Q: The target is a DUF6036 domain-containing protein: MRVELALDDIRELLNELYSRLEAEGIQETISLVGGAAMALSGMERRVTIDIDGSYSSVLAIEKIVQQIADERGLPRDWLNSSATAFIAAGASWRPITVGSKYRLELASPQTLLAMKLSSSRERDMEDLSFLIERLEIAEDLYGDDDVAYSPLARQDAEIVAAQAIKHARKNFR

The starting design is an 82-residue minibinder: MSKKEKKLKKLEKEMDKLIQELKKIIKEPKITKAMMEKIKEKVNQLLDLIDEAGKLPTKLSRKIIILYALLLKIQEKYKKEQ

The predicted pose of the binder on its target:
């Protein structure tokens, strides 16, 4: 069954997952990319068919993900780690809280943009426009200088610029 | 000013000019083929300057990102109008 997850669905599912992880004594940081990270970063109308994460406790998390899926009629991979291999080198992460007590982090807008520009798949222009606007706001708030991001955020800017140059050579020659 | 510094200053100046031009073009009711050809020409000139400059400071990398954002928005609007 194919189900679209809106922002409230994403929050509820992650909160339930962490509640069960806590009950089992498992500490895990889940690092989100893709559409769920977009939605949680403020693209509130963004829907997605799954949540793309990166995490180390794969077997324990998959078991709980499958349990929740069976209980709620969701695909058994509604949270998965298939995007892990495509996470940009030098990725930067922003911790967030969804619910009360868990260790969730989102890929920065720079990291998400680098991943989208590195993909050979057709890009969602709405996603690109959102990420680019977020980067413009950050530049305006902090000026030329080092934005409040970590040194990894500076490396993200270089990575994203390199990909942008590559795509401009291809698309505007 | 060193040769490298002169190249970076020229590059930054051209980036700022193009950013402002693209911001104006986005606001136009319609994006014409002539506008797209002029943008293409300016982008290629900028790419040549980037090649000449070598490694870029983070400030210029961020400007490249803003430029590319504007280019993608313009390209999307142009395609929708076709």

How does it sit?

A: Every structure and outcome here is a computed prediction, not a laboratory measurement. Residues numbered above 100 are the target's, and the rest are the binder's.

Binder helix 3 lies across target helices, with I64, I65 and Y68 against a largely nonpolar surface including L117, A161, A164 and I165. Helix 2 covers F172 and pairs D51 with R169. Each variant is compared with the parent, the best design so far.

Q: I66 rests on E136. Which is predicted to bind more tightly, the I66V variant or the parent?

A: Neither; they look equivalent, so the parent stays. The shorter valine has no steady contact, suggesting that this touch contributes little to the starting design.

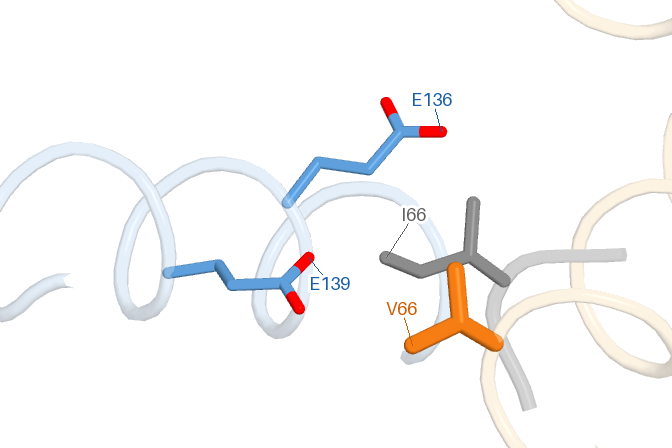
I66V near target E136 and E139, with the old side chain gray, the new one orange and target residues blue. Dashes in these pictures mark polar contacts in a single prediction; the discussion ignores those that don't recur across predictions.

Q: S61 and R62 graze the surface around A157, and A69 meets I132. Do S61N, R62K and A69S improve predicted binding?

A: No, it stays about the same, and they are dropped. N61 settles against A157, E158 and A161, K62 remains peripheral, and S69 still meets I132.

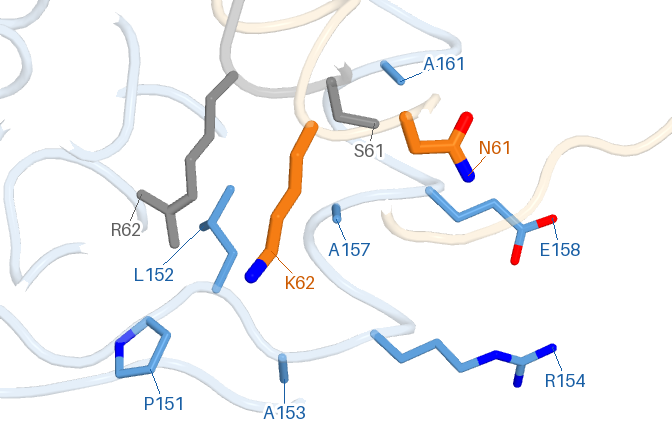
R62K and S61N near target L152, A157, E158 and A161.

Q: I19, on helix 1, has no steady target contact. If I19K were the only difference, would predicted binding remain the same?

A: No, it would increase greatly, and this becomes the parent. K19 forms salt bridges with E136 and E139, so the likely gain is a positive charge reaching an acidic patch. Elsewhere, D48 pairs with R173 and T58 hydrogen-bonds to E158, while K55 loses its bridge to E158.

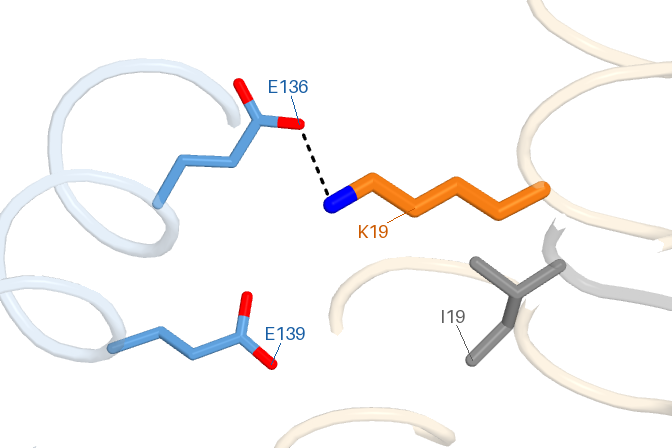
I19K with target E136 and E139.

Q: I66 now touches L135, E136 and E139. Does the I66Y version have improved predicted binding?

A: No, it declines sharply. Tyrosine keeps the glutamates but loses L135, and K19 trades E136 for D144. The bulky ring probably disturbs the neighboring charge pairing.

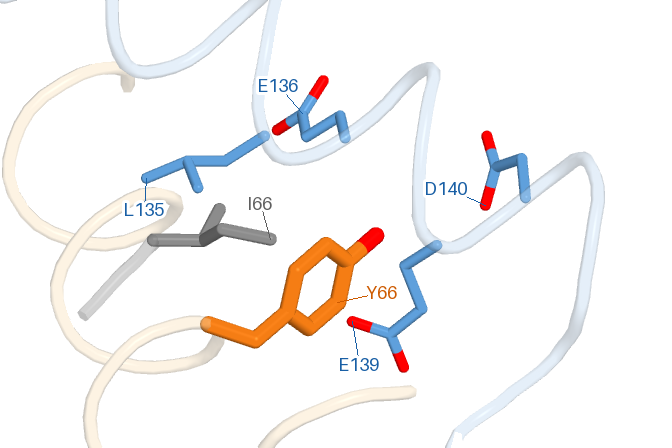
I66Y near target L135, E136 and E139.

Q: L72 lies against L117, R123 and L128. Which is predicted to bind more tightly, L72M or the parent?

A: They look equivalent, and leucine stays. Methionine keeps those partners and adds L113, though Y68 loses its hydrogen bond to H167. A flexible nonpolar chain seems an adequate substitute.

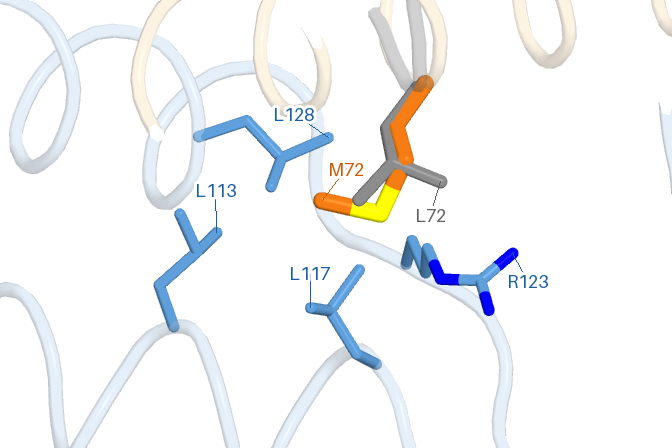
L72M among target L113, L117, R123 and L128.

Q: N44 hydrogen-bonds to R173 and the F172 backbone, L47 leans on R169 and R173, and I50 on I165. Do N44Y, L47Q and I50W help?

A: No, predicted binding is worse. Y44 rests on F172 without those hydrogen bonds, Q47 keeps only R169, and W50 has no steady contact. D48 also loses its bridge, so the loosened hold on R173 may matter, though no substitution is isolated.

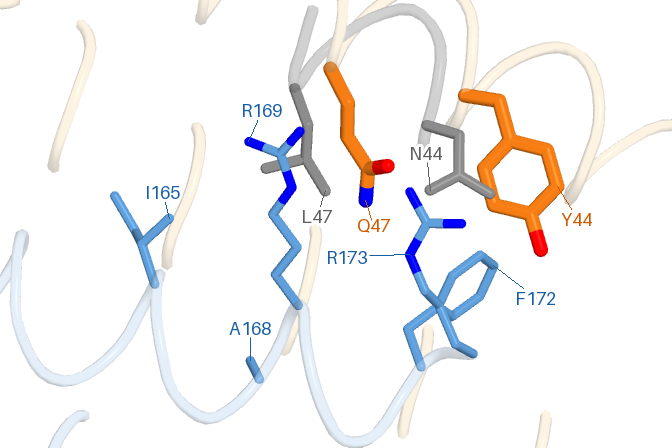
L47Q and N44Y near target R169, F172 and R173.

Q: L70 touches I132. With L70P alone, would predicted binding remain the same?

A: No, it would fall steeply. The I132 contact disappears, the pose shifts, and K19 and K23 lose their salt bridges. Proline lacks a backbone amide hydrogen and probably distorts helix 3.

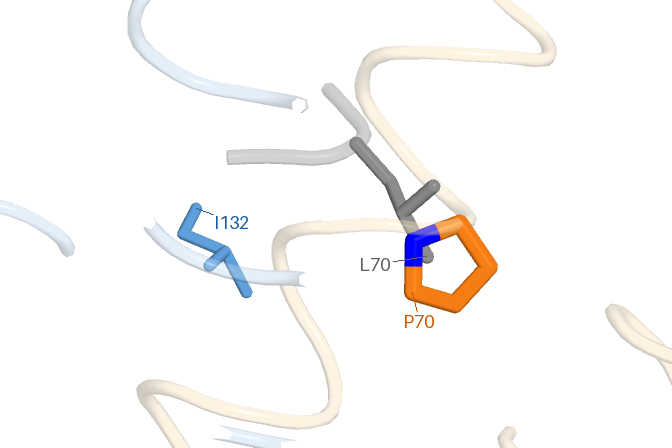
L70P beside target I132.

Q: Back to L72, against L117, R123 and L128. Does L72Y improve on the parent?

A: No, predicted binding declines. Tyrosine retains only L128. Since methionine is tolerated, the site seems to accept a flexible nonpolar chain more readily than a rigid ring with a polar tip.

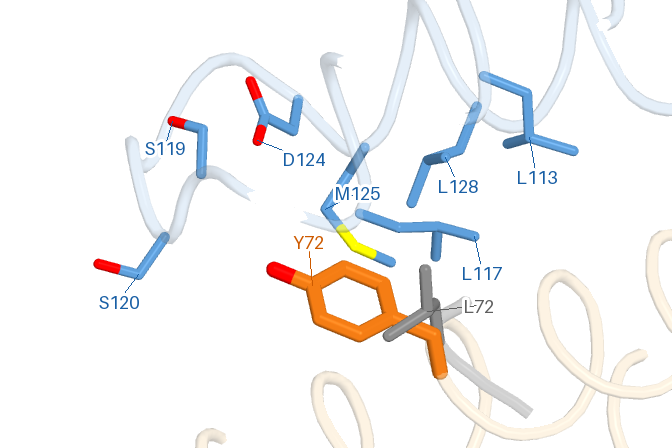
L72Y near target L117, M125 and L128.

Q: I50 meets I165 and S61 meets E158. Y68 spans L117, A164, H167 and A168, hydrogen-bonding to H167. Which binds more tightly, the parent or a variant with I50W, S61M and Y68N?

A: The parent, by a wide predicted margin. W50 keeps I165 and M61 adds A161. N68 hydrogen-bonds to H167 and the A164 backbone but gives up L117 and A168. Polar bonds may not replace the ring's broad coverage, though the other substitutions could share the blame.

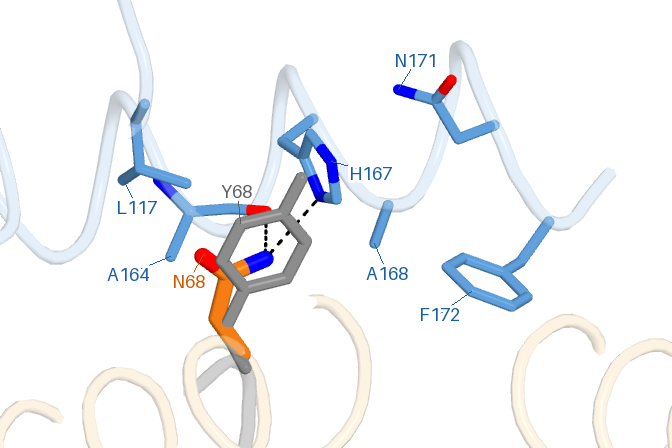
Y68N near target L117, A164, H167 and A168.

Q: K40 rests on F172 and R173, I64 on A161 and I165, and Y68 in that same site. Do K40W, I64K and Y68S strengthen binding?

A: No, the prediction is far worse, and it yields no reliable placement from which to read contacts. Putting a charge on a nonpolar surface while removing the nearby ring is a plausible cause.

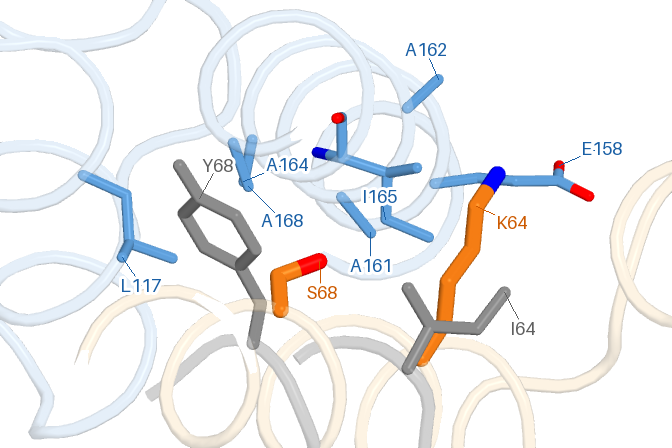
Y68S and I64K with target L117, A161, A164 and I165.

Q: K23 pairs with E136, K59 with D144, and Y68 again lies between L117 and H167. With K23Q, K59E and Y68E, would predicted binding hold?

A: No, it would drop greatly. Q23 only brushes E136, E59 moves to Y149, and E68 keeps the H167 bond but loses A168. Removing positive charges and adding negative ones probably suits this acidic face poorly.

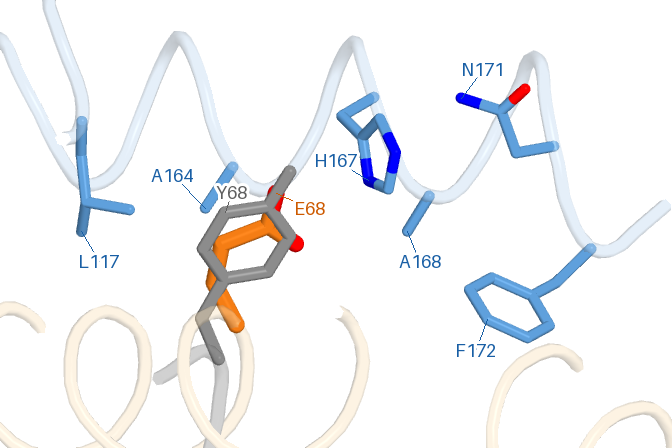
Y68E near target L117, A164, H167 and A168.

Q: K23 bridges to E136, and L46 has no steady target contact. R62 bonds to the G143 backbone, pairs with D146 and touches Y149. Do K23Y, L46I and R62L improve on the parent?

A: Yes, predicted binding improves, and all three carry forward. Y23 hydrogen-bonds to E136, I46 stays off the target, and L62 nestles against A138, E139 and Y142, while K59 leaves D144. Leucine's packing may outweigh arginine's exposed polar contacts, but the credit belongs to the set.

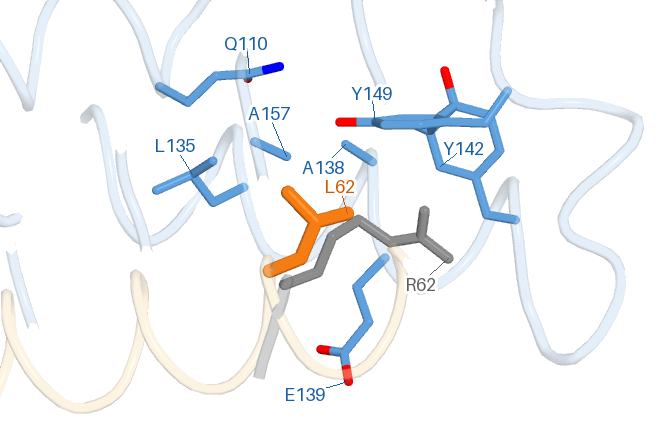
R62L near target A138, E139, Y142 and Y149.

Q: L47 touches A168, R169 and R173, K59 now skims E139 and G143, and Q75 meets F172. Which is favored, the parent or a variant with L47F, K59F and Q75Y?

A: The parent is predicted to bind far more tightly. F47 loses R173, F59 touches D144, and Y75 stays on F172. V43 also leaves F172, and L62 leaves E139 and Y142, so the added rings may disrupt the existing fit.

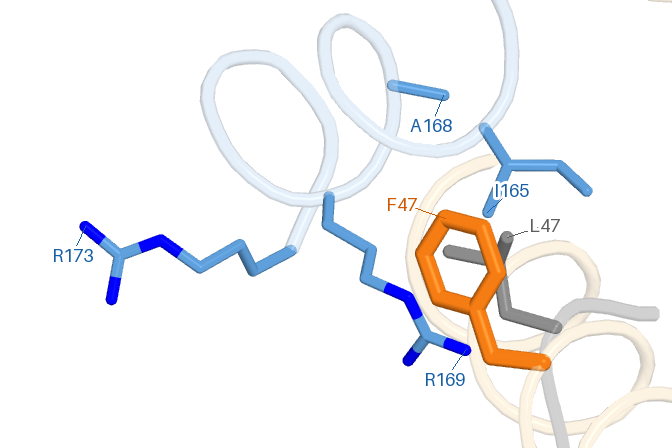
L47F near target A168, R169 and R173.

Q: S61 sits against A157 and E158. Does S61N alone raise predicted binding?

A: No, it stays about level, and serine remains. Asparagine exchanges E158 for A161. K55 regains its E158 bridge while L62 loses E139 and Y142, changes that may offset each other.

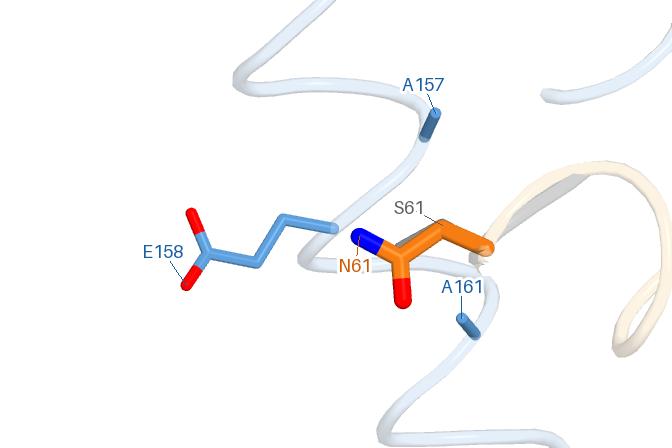
S61N near target A157, E158 and A161.

Q: V43 touches F172, K59 skims E139 and G143, and A69 meets L113 and I132. Would V43A, K59F and A69N leave predicted binding unchanged?

A: No, it would decrease greatly. The pose shifts: A43 keeps F172, F59 lands on L141 and Y142, and N69 moves to M125. Y23 loses its bond to E136, which now lies near the like-charged E12. Asparagine may be too large for alanine's spot, though that isn't tested separately.

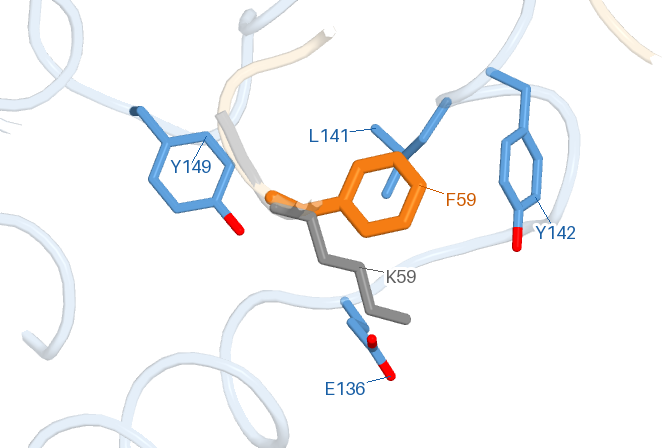
K59F with target L141 and Y142, the old binder laid onto the new pose.

Q: D51 pairs with R169, K59 is at the fringe by E139 and G143, and L70 touches I132. Is binding improved with D51W, K59N and L70V?

A: No, a large decline is predicted. W51 hardly reaches R169, N59 touches D144, and V70 keeps I132. The lost salt bridge is a likely contributor, as is L62 slipping off E139 and Y142.

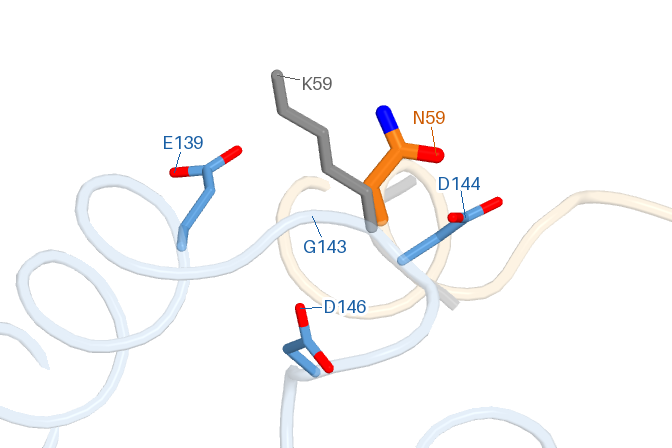
K59N near target E139, G143 and D144.

Q: K19 bridges to E136 and E139, D51 to R169, and I66 lies on L135, E136 and E139. Which binds more tightly, the parent or a variant with K19G, D51V and I66K?

A: The prediction strongly favors the parent. G19 has no steady contact, V51 scarcely meets R169, and K66 only grazes the glutamates. N44, L47 and D48 also let go of R173. Charge pairing is lost on both flanks, and lysine at 66 apparently cannot compensate.

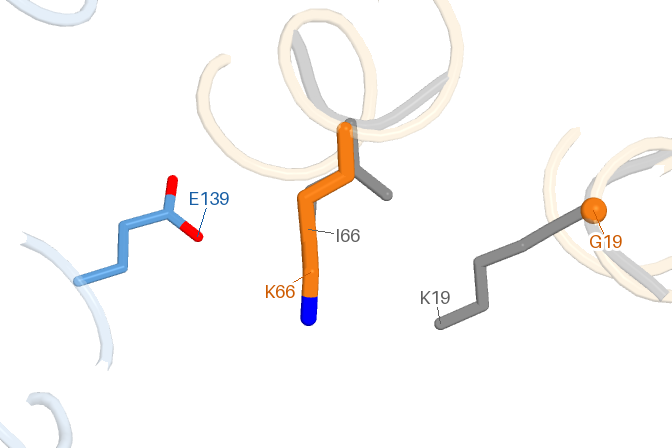
I66K and K19G near target E139, the old binder laid onto the new pose.

Q: K19 holds those same glutamates, I26 has no steady target contact, and S61 meets A157 and E158. Do K19I, I26L and S61N help?

A: No, predicted binding is far worse. I19 and L26 make no steady contact, N61 adds A161, the pose shifts, and Y23 loses its bond to E136. Since S61N alone is neutral and I19K alone is a large gain, removing the lysine is the likeliest cause.

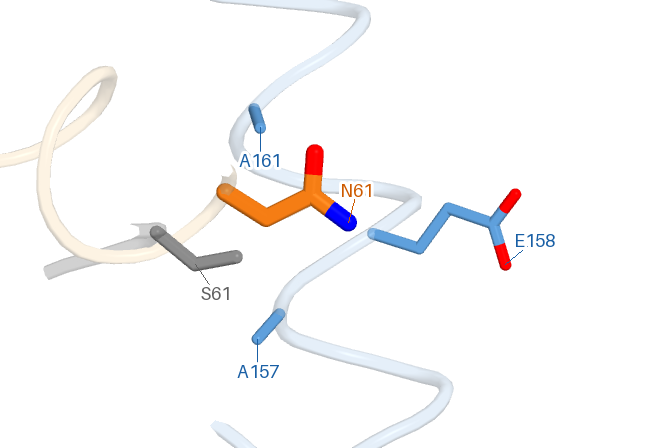
S61N with target A157, E158 and A161.

Q: Which design is best overall?

A: The one carrying I19K, K23Y, L46I and R62L. It is predicted to bind far better than the start, with a confidently modelled interface: MSKKEKKLKKLEKEMDKLKQELYKIIKEPKITKAMMEKIKEKVNQILDLIDEAGKLPTKLSLKIIILYALLLKIQEKYKKEQ

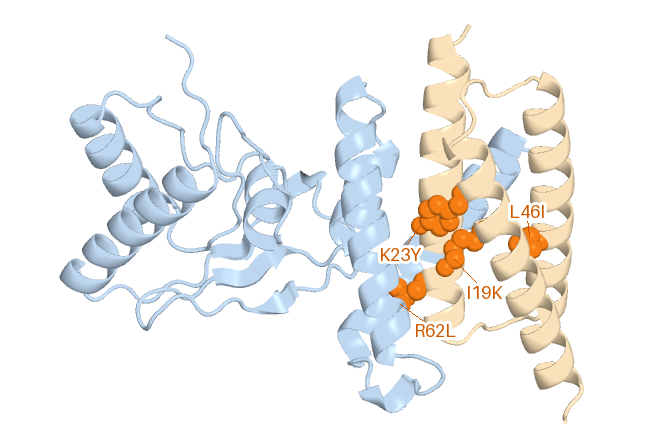
The whole final complex, with the target pale blue, the binder pale orange and side chains that differ from the start as orange spheres.

Q: What does this target want from a binder?

A: The predictions favor a nonpolar center flanked by complementary charges. The clearest preference is lysine at 19, facing E136 and E139. On the other flank, D48 and D51 meet R173 and R169, supported by N44 and L47. Between them, intact helix 3 presents I64, I65, Y68 and a small residue at 69, with isoleucine at 66 and leucine or methionine at 72. Y23 and L62 are favored as part of a set, and the cases for D51, I64 and Y68 also rest on combined substitutions. Position 61 accepts serine or asparagine.

The predictions disfavor proline at 70, tyrosine at 66 or 72, and combinations that remove the Y68 ring or strip the charge from K19 or D51.